Editing an antibody Fv against a bacterial thiamine-binding protein domain-containing protein

The starting design is an antibody Fv that sits on a mostly helical surface of its target, a bacterial thiamine-binding protein domain-containing protein. All structures and binding effects described here come from computational prediction, not from laboratory measurement.

Target: MEPHDSHAAAPSNEPDIHLSLQVLPRVDDERLYPVIDKVIAHIAASGFKYWVGPMETTIQGPLTSLLELVKEAQQICVKEGAERIVSYVKIDYKTRGVAYEEKMAKYS

Starting design: VH: QVQLQESGPGLVKPSQTLSLTCSFSGFSLSDPWAAQGWIRQPSGKGLEWLAHIHLEIFKKYNPSLKSRLTISKDTSKNQVSLKITSVTAADTAVYFCAHIDADERAIDYWGQGTLVTVSS VL: DIQMTQSTSSLSASVGDRVTITCRASQSNTDNLNWYQQKPGKAVKLLIYYVDNLQSGVPSRFSGSGSGTDYTLTISSLQQEDFATYFCQQLYNHPFTFGQGTKLEIK

Predicted complex (target, then binder):
């Protein structure tokens, strides 16, 4: 039986939220940044707005879609040889939605 | 310089499996900042996205054809393949492979296309 | 699915004309909108990505604009080589979809 195609979920009535993701895969030091680069490239390919910080990547979109990206980040790390991954996730959830431009307007 | 070349059978009989291969040059398929995909165009009609693959493990298929499609990537050969099972006359089209840039989120390179005709 | 509609299937114009081709999305696609040029016997060419970014090697007479659901491709001074079919495409949601195309014919 083929796995369920997760792309069938259209954007819901969910508000846009911010999710920050930091993945800490247990790989040899020289492989760490190449693995992280693949995670960031996958986030870029999703089409959601994102911002790469020195510690984490922040993504804007519906919660369900962003949690799928978190799951897929684990799959990337495993494919790249990590037997264990520690991940840090922060979620800023607001029922009326968030917007980077509104949140950051004072500091630009 | 990125170049893409489709290779396919030209003619396929109904109910058979259509197999297509795209060879890439000037670009490594191990680069995580690109995806590869397939688009088709029936004669005199519009473009239809079929599938794409990213990082060898993230595959997306057009839902109207999903049960018949298989996309795969072989980074050692720098090739991407598409199979379509149980073909009918409706699968007659020009088939294009595509290089999809993650930053631009755009098909920045297309192959020239290969015609596949499904006929008895 | 997001459907992309190019309401004009064929457009006739003369060399030197300003030409505008329109594309409407069935729902907002957050600026994930591209334009492509297809000529017989040639590979399809990316013109514009993210609504208004001109791809390297594309002449400056091409430009894009729009937001939300309504988008346009403009050719400021039509040239003989611009005879082609033009497609818009969204890459916001699966399945990725194309407009039906607008064939630009030179009078």
């Amino acid at each position: 039986m083929e796995p369920h195609d997760s792309h069938a979920a259209a954007p819901s009535n969910e508000p846009d939220i911010h999710l920050s993701l930091q993945v800490l895969p247990r790989v040899d030091d020289e492989r760490l940044y190449p693995v992280i680069d693949k995670v960031i490239a996958h986030i870029a390919a999703s089409g959601f707005k994102y911002w790469v910080g020195p510690m984490e990547t922040t993504i804007q979109g519906p919660l369900t879609s962003l949690l799928e990206l978190v799951k897929e980040a684990q799959q990337i790390c495993v494919k790249e040889g990590a037997e264990r991954i520690v991940s840090y996730v922060k979620i800023d959830y607001k029922t009326r939605g968030v917007a980077y431009e509104e949140k950051m307007a004072k500091y630009s | 310089q990125v170049q893409l070349q489709e290779s396919g059978p030209g003619l396929v009989k109904p109910s058979q499996t259509l197999s297509l291969t795209c060879s890439f040059s000037g670009f490594s398929l191990s680069d995580p900042w690109a995806a590869q995909g397939w688009i088709r165009q029936p004669s005199g009609k519009g473009l239809e996205w079929l599938a794409h693959i990213h990082l060898e493990i993230f595959k997306k298929y057009n839902p109207s054809l999903k049960s018949r499609l298989t996309i795969s990537k072989d980074t050692s050969k720098n090739q991407v393949s598409l199979k379509i099972t149980s073909v009918t006359a409706a699968d007659t089209a020009v088939y294009f492979c595509a290089h999809i840039d993650a930053d631009e989120r755009a098909i920045d390179y297309w192959g020239q296309g290969t015609l596949v005709t499904v006929s008895s | 699915d997001i459907q992309m509609t190019q309401s004009t299937s064929s457009l006739s114009a003369s060399v030197g004309d300003r030409v505008t081709i329109t594309c409407r999305a069935s729902q907002s696609n957050t600026d994930n909108l591209n334009w492509y040029q297809q000529k017989p016997g040639k590979a399809v060419k990316l013109l514009i990505y993210y609504v208004d970014n001109l791809q390297s090697g594309v002449p400056s007479r091409f430009s894009g604009s729009g937001s939300g659901t309504d988008y346009t491709l403009t050719i400021s001074s039509l040239q003989q080589e611009d005879f082609a079919t033009y497609f818009c495409q969204q890459l916001y949601n699966h399945p990725f979809t194309f407009g039906q195309g607008t064939k630009l014919e030179i009078k």

Residues are numbered sequentially along each chain, not by an antibody scheme. In CDR-H1, heavy Pro32 rests on target Lys38, and heavy Trp33 lies along the target helix running from Asp37 to Ser46. CDR-H2 spans that helix and a second one bearing target Glu72, Ile76 and Lys79. In CDR-H3, heavy Arg105 reaches the end of the first helix.

Each mutant is made from and compared with the reference, the best design so far, which is initially the starting design.

1. What does heavy W33R do to binding?

Result: Predicted affinity decreases sharply. Heavy Trp33 hydrogen-bonds to target Asp37 and packs against Asp37, Ile40, Ala41 and Ala44, whereas the mutant cannot be placed reliably on the target. Arginine could in principle pair with the aspartate, but it is probably a poor substitute for a broad ring on this largely nonpolar patch.

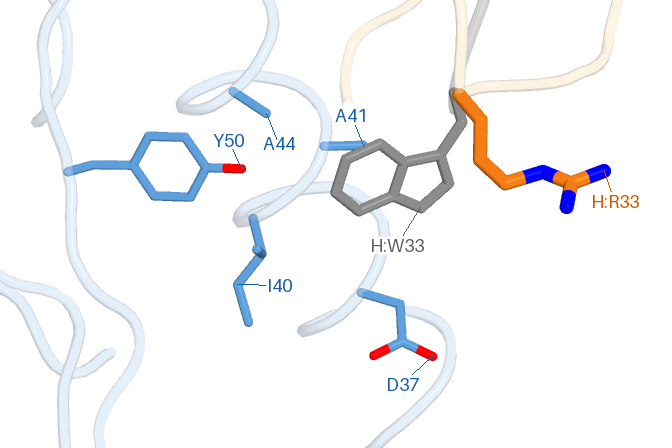
Heavy W33R beside target Asp37, Ile40, Ala41 and Ala44, with the old side chain gray, the new one orange and target residues blue. Throughout, dashed lines are the polar contacts of just the one model drawn; the text goes by what most predictions agree on, which may be fewer bonds.

2. How does heavy Q36E/H54S, in CDR-H1 and CDR-H2, fare?

Result: It is predicted to bind far worse. Heavy Gln36 has no stable contact with the target, while heavy His54 lies against target Ala41 and His42. The mutant's binding mode is uncertain. Serine may leave a gap where the ring sits, but the added charge at heavy position 36 could also be responsible.

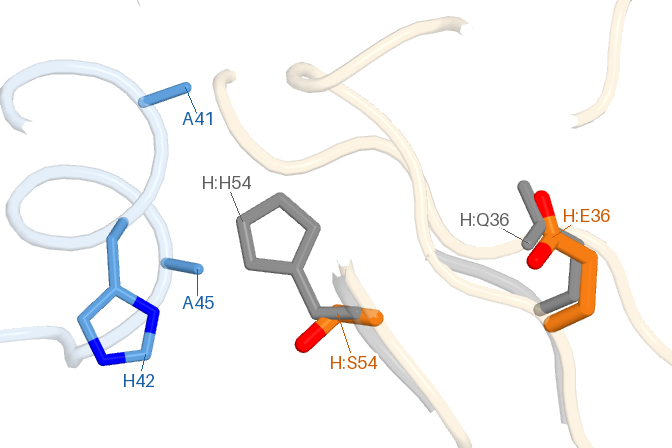
Heavy Q36E/H54S with target Ala41, His42 and Ala45.

3. What follows from heavy L55S/light H94W?

Result: Predicted binding is much weaker. Heavy Leu55 fits among target Lys38, His42 and Ile76, touching both helices, while light His94 in CDR-L3 makes no consistent contact. No dependable pose emerges for the mutant. Losing leucine's hydrophobic packing is a plausible cause, though neither edit is tested alone.

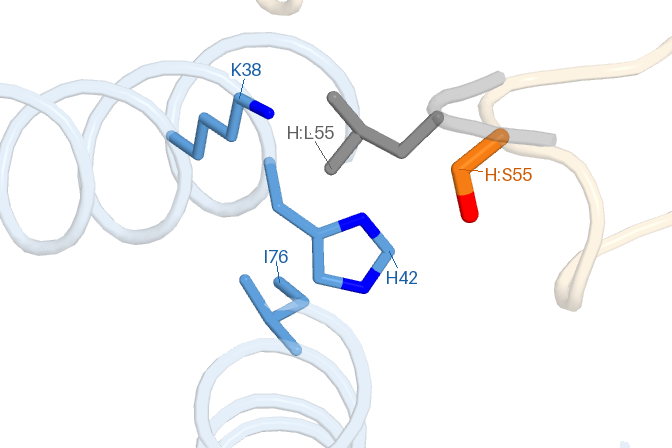
Heavy L55S, overlaid on the reference pose, with target Lys38, His42 and Ile76.

4. How does heavy E56F/R105L compare with the reference?

Result: The pair is predicted to be severely damaging. Heavy Glu56 forms a salt bridge with target Lys79, and heavy Arg105 hydrogen-bonds to the backbone of target Ala45 while resting on Gly47. The mutant's contacts cannot be assigned with confidence, but neither hydrophobic replacement can supply those polar interactions. Either loss could matter.

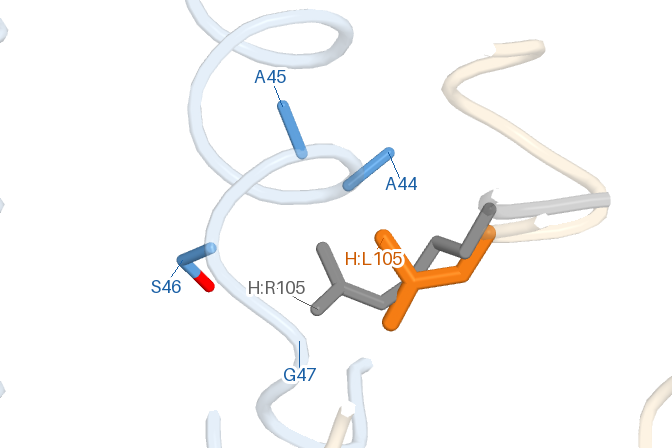
Heavy R105L with target Ala44, Ala45, Ser46 and Gly47.

5. What is the effect of heavy D103F in CDR-H3?

Result: It is predicted to impair binding greatly. Heavy Asp103 only grazes target Tyr50, on a strand, and the phenylalanine mutant has no well-defined placement. So slight a contact does not explain so large a loss.

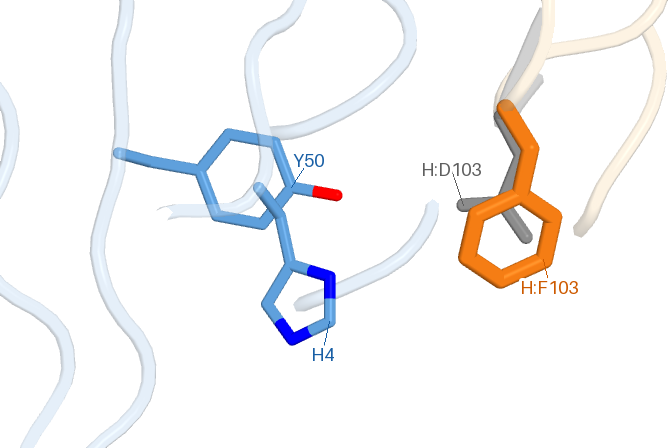
Heavy D103F with target His4 and Tyr50.

6. What happens with heavy R105G?

Result: Predicted affinity decreases steeply, and the starting design remains the reference. Glycine has no side chain to reach the backbone of target Ala45 or cover Gly47, and the modelled complex becomes unreliable. This single edit suggests that those contacts matter, although glycine may also loosen the loop.

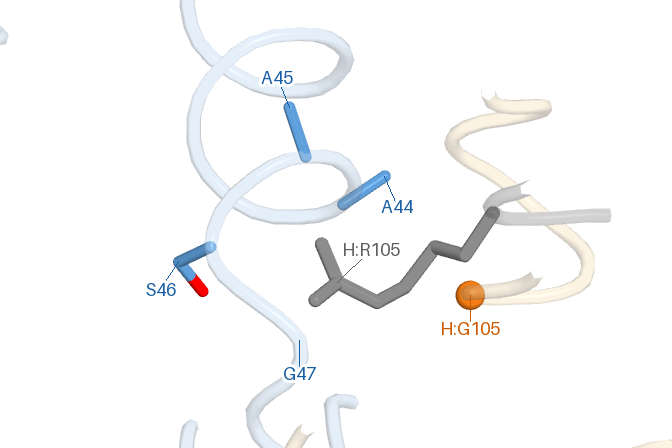
Heavy R105G with target Ala44, Ala45, Ser46 and Gly47.

7. How does binding respond to heavy A102V in CDR-H3?

Result: The edit is predicted to improve binding, and this mutant becomes the reference. Heavy Ala102 scarcely reaches target Ala41, Ala44 and Ala45, whereas valine packs against Ala45. These small residues leave a shallow nonpolar surface on the helix, which valine's extra carbons probably cover better.

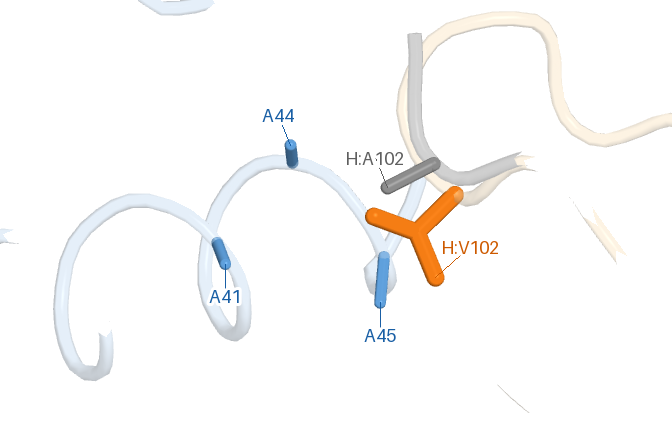
Heavy A102V with target Ala41, Ala44 and Ala45.

8. What does heavy V102W do at the same position?

Result: It is predicted to be tolerated, with binding about unchanged, so valine stays. Tryptophan also packs against target Ala45. Nearby, heavy Arg105 gains a hydrogen bond to the backbone of target Ala44, while heavy Asp103 loses one that it makes to target Tyr50 in the reference. These changes may offset each other.

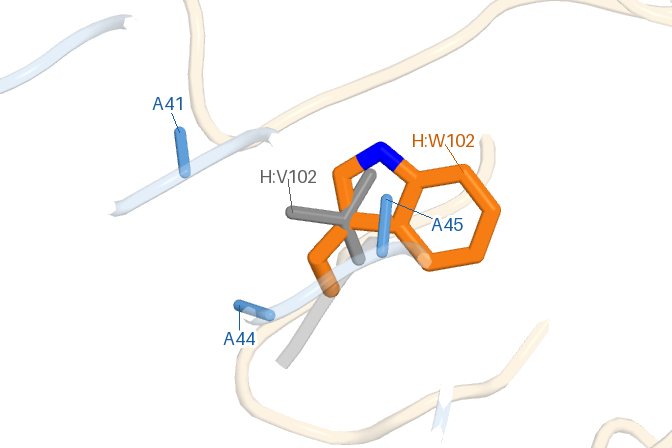
Heavy V102W with target Ala41, Ala44 and Ala45.

9. How does heavy R105Q/light P95R fare?

Result: Predicted binding is much stronger, and both edits join heavy A102V in the reference. Heavy Gln105 hydrogen-bonds to the backbone of target Ala44, replacing arginine's contacts with Ala45 and Gly47. An amide suits the end of a helix, where backbone carbonyls are often available. Light position 95, in CDR-L3, has no lasting target contact as either proline or arginine.

The pose also shifts. Heavy His54 gains a hydrogen bond to target His42 and packing against Ala45, heavy Phe58 reaches target Gln75, and heavy Asp103 loses its bond to target Tyr50. The benefit may come from this reseating, and neither edit can be credited alone.

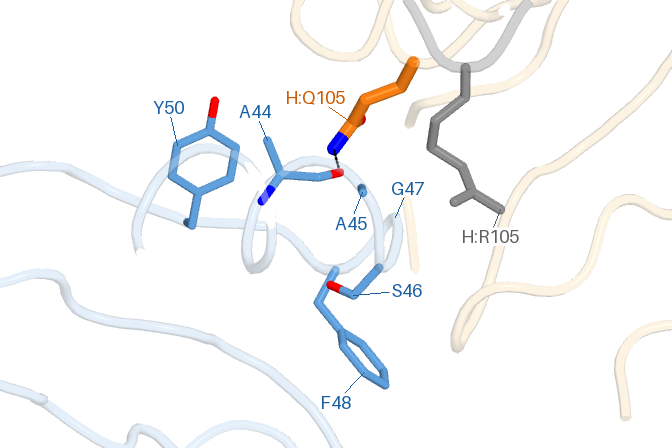
Heavy R105Q with target Ala44 through Phe48 and Tyr50.

10. What follows from heavy V102Y?

Result: Predicted affinity is essentially unchanged, and valine is kept. In the reference, heavy Val102 now touches target Ala41, Ala44 and Ala45, while tyrosine misses Ala41. Heavy His54 also loses contact with target Ala45, but light Asp31 no longer sits near the like-charged target Glu101. As with tryptophan, there seems to be room for a ring but no net reward.

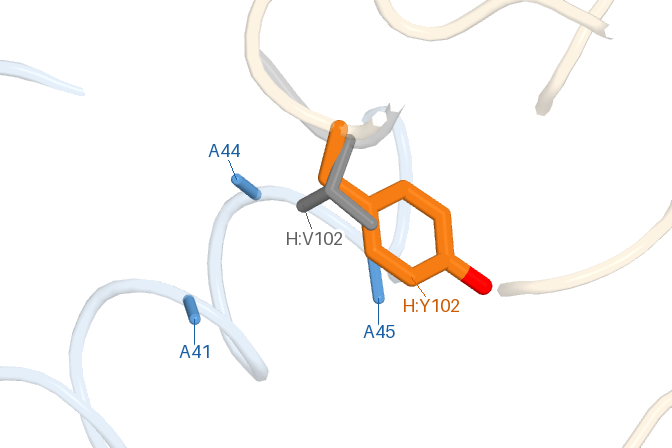
Heavy V102Y with target Ala41, Ala44 and Ala45.

11. What is the effect of light L91F in CDR-L3?

Result: This mutant is predicted to bind worse. Light Leu91 rests on target Ser46 and Gly47, and phenylalanine extends that contact to Ala45. Heavy Gln105 also gains packing against target Gly47 and a hydrogen bond to the Phe48 backbone. However, heavy Trp33, Leu55 and Val102 lose their packing against target Ala44, Lys38 and Ala41, respectively. The larger ring may gain local contact at the expense of the heavy chain's fit.

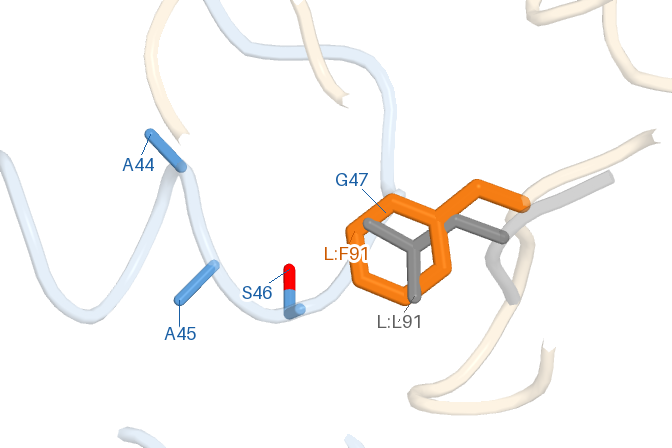
Light L91F with target Ala44, Ala45, Ser46 and Gly47.

12. How does heavy H54V compare with the reference?

Result: Predicted affinity decreases. Heavy His54 packs against target Ala41, His42 and Ala45 and hydrogen-bonds to His42. Valine retains only the Ala45 contact. It appears too short to fill the site, and it has no polar side-chain atom to make the bond.

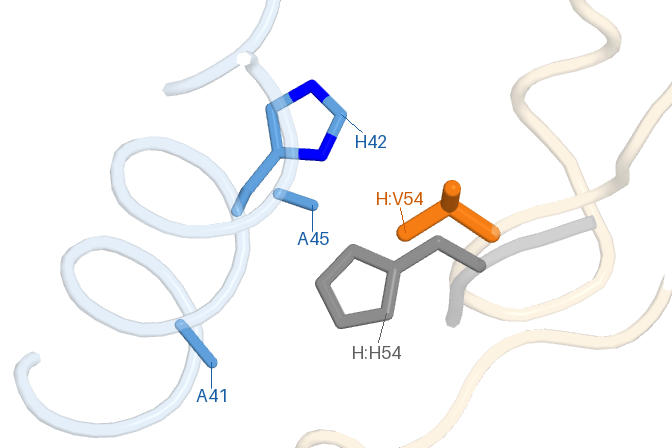
Heavy H54V with target Ala41, His42 and Ala45.

13. What happens with light D31W/N93V, in CDR-L1 and CDR-L3?

Result: Together they are predicted to impair binding. Light Trp31 packs against target Phe48 and Lys49, avoiding aspartate's repulsion with Glu101 but giving up its salt bridge to Lys49. Light Val93 keeps asparagine's backbone bond to target Ser46 and its packing against Phe48, but loses the hydrogen bond to Ser65.

Elsewhere, light Thr30 and Asn32 lose their bonds to the backbone of target Gly47, and heavy Trp33 leaves target Ala44. Heavy Gln105 gains the same contacts as in mutant 11. The lost polar interactions probably outweigh these gains, though each edit's share is unknown.

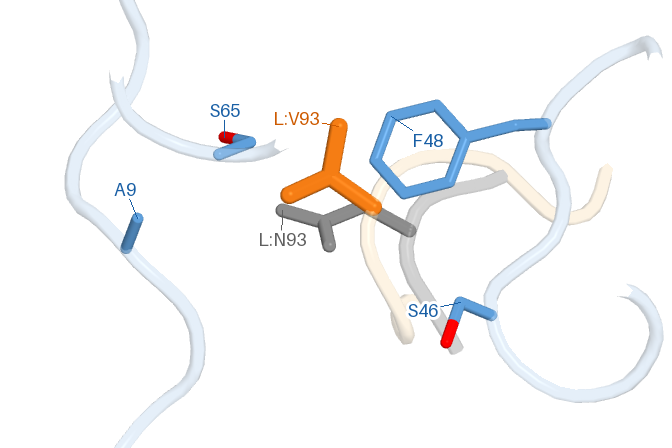
Light N93V with target Ser46, Phe48 and Ser65.

14. What does heavy H54F do to binding?

Result: It is predicted to be highly damaging. Phenylalanine keeps histidine's packing against target Ala41, His42 and Ala45 but cannot make the hydrogen bond to His42. Heavy Trp33 also loses its bond to target Asp37 and its contact with Ala44, and heavy Leu55 leaves target Lys38. Valine lacks the His42 bond too, so the greater loss here may reflect the larger ring disturbing its neighbours.

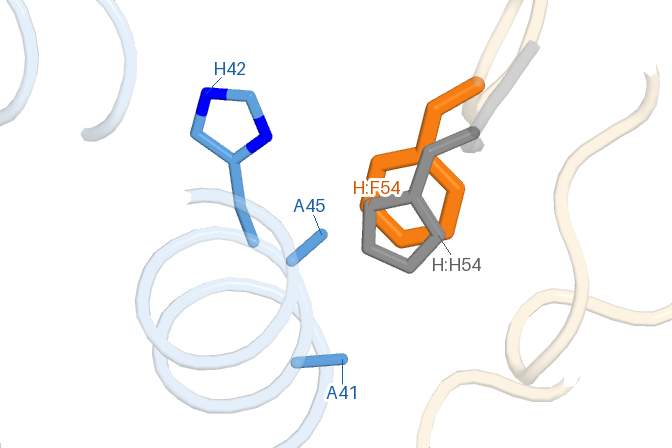
Heavy H54F with target Ala41, His42 and Ala45.

15. How does binding respond to heavy Q105K/light Y92F?

Result: Predicted binding is weaker, and the reference stands. Heavy Lys105 lies against target Ala44 and Gly47 without glutamine's backbone hydrogen bond. Light position 92, in CDR-L3, packs against target Phe48 with either ring. Heavy Ile57 gains contact with target Gln75, while light Asp31 loses both its salt bridge to target Lys49 and its proximity to Glu101. The missing polar bonds are a likely cause, but the edits cannot be separated.

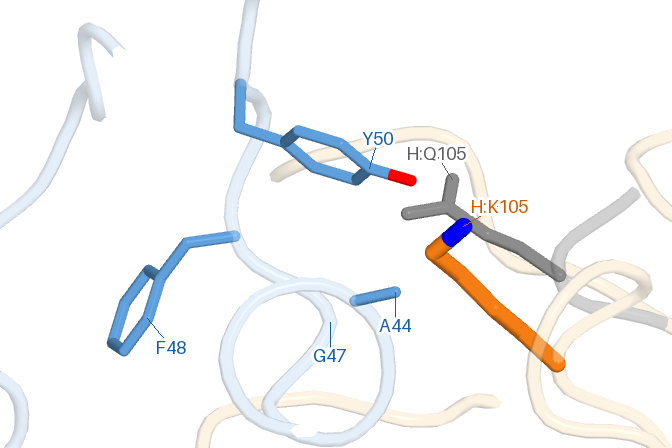
Heavy Q105K with target Ala44, Gly47, Phe48 and Tyr50.

The best design overall is mutant 9, which carries heavy A102V/R105Q and light P95R. It is predicted to bind far better than the starting design, through a confidently modelled interface that uses both chains.

Final design: VH: QVQLQESGPGLVKPSQTLSLTCSFSGFSLSDPWAAQGWIRQPSGKGLEWLAHIHLEIFKKYNPSLKSRLTISKDTSKNQVSLKITSVTAADTAVYFCAHIDVDEQAIDYWGQGTLVTVSS VL: DIQMTQSTSSLSASVGDRVTITCRASQSNTDNLNWYQQKPGKAVKLLIYYVDNLQSGVPSRFSGSGSGTDYTLTISSLQQEDFATYFCQQLYNHRFTFGQGTKLEIK

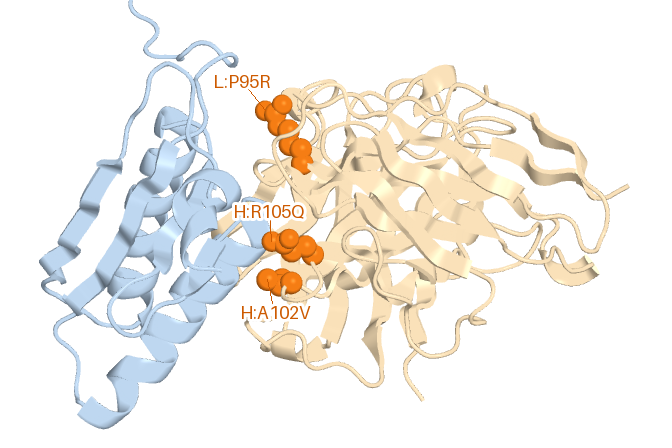
The final complex, with the target pale blue, the binder pale orange and side chains that differ from the start shown as orange spheres.

Along the target helix from Asp37 to Ser46, the predictions favor nonpolar packing combined with well-placed hydrogen bonds. They prefer tryptophan at heavy 33 and histidine at heavy 54, rings that provide both. Valine is enough at heavy 102, where aromatics add nothing. Heavy 105 appears to need a side chain that bonds to the backbone at the helix end, with glutamine doing best in the company of light Arg95. Heavy Leu55, Glu56 and Phe58 link to the second helix through packing and a salt bridge, though their individual contributions are untested.

Around target Ser46 to Lys49, the predictions favor leucine at light 91 and keeping the polar network of light Thr30, Asp31, Asn32 and Asn93. They argue against arginine at heavy 33, glycine at heavy 105, and phenylalanine at heavy 54, heavy 103 or light 91. More broadly, they discourage trading hydrogen bonds or salt bridges for hydrophobic bulk, even where that adds local contact.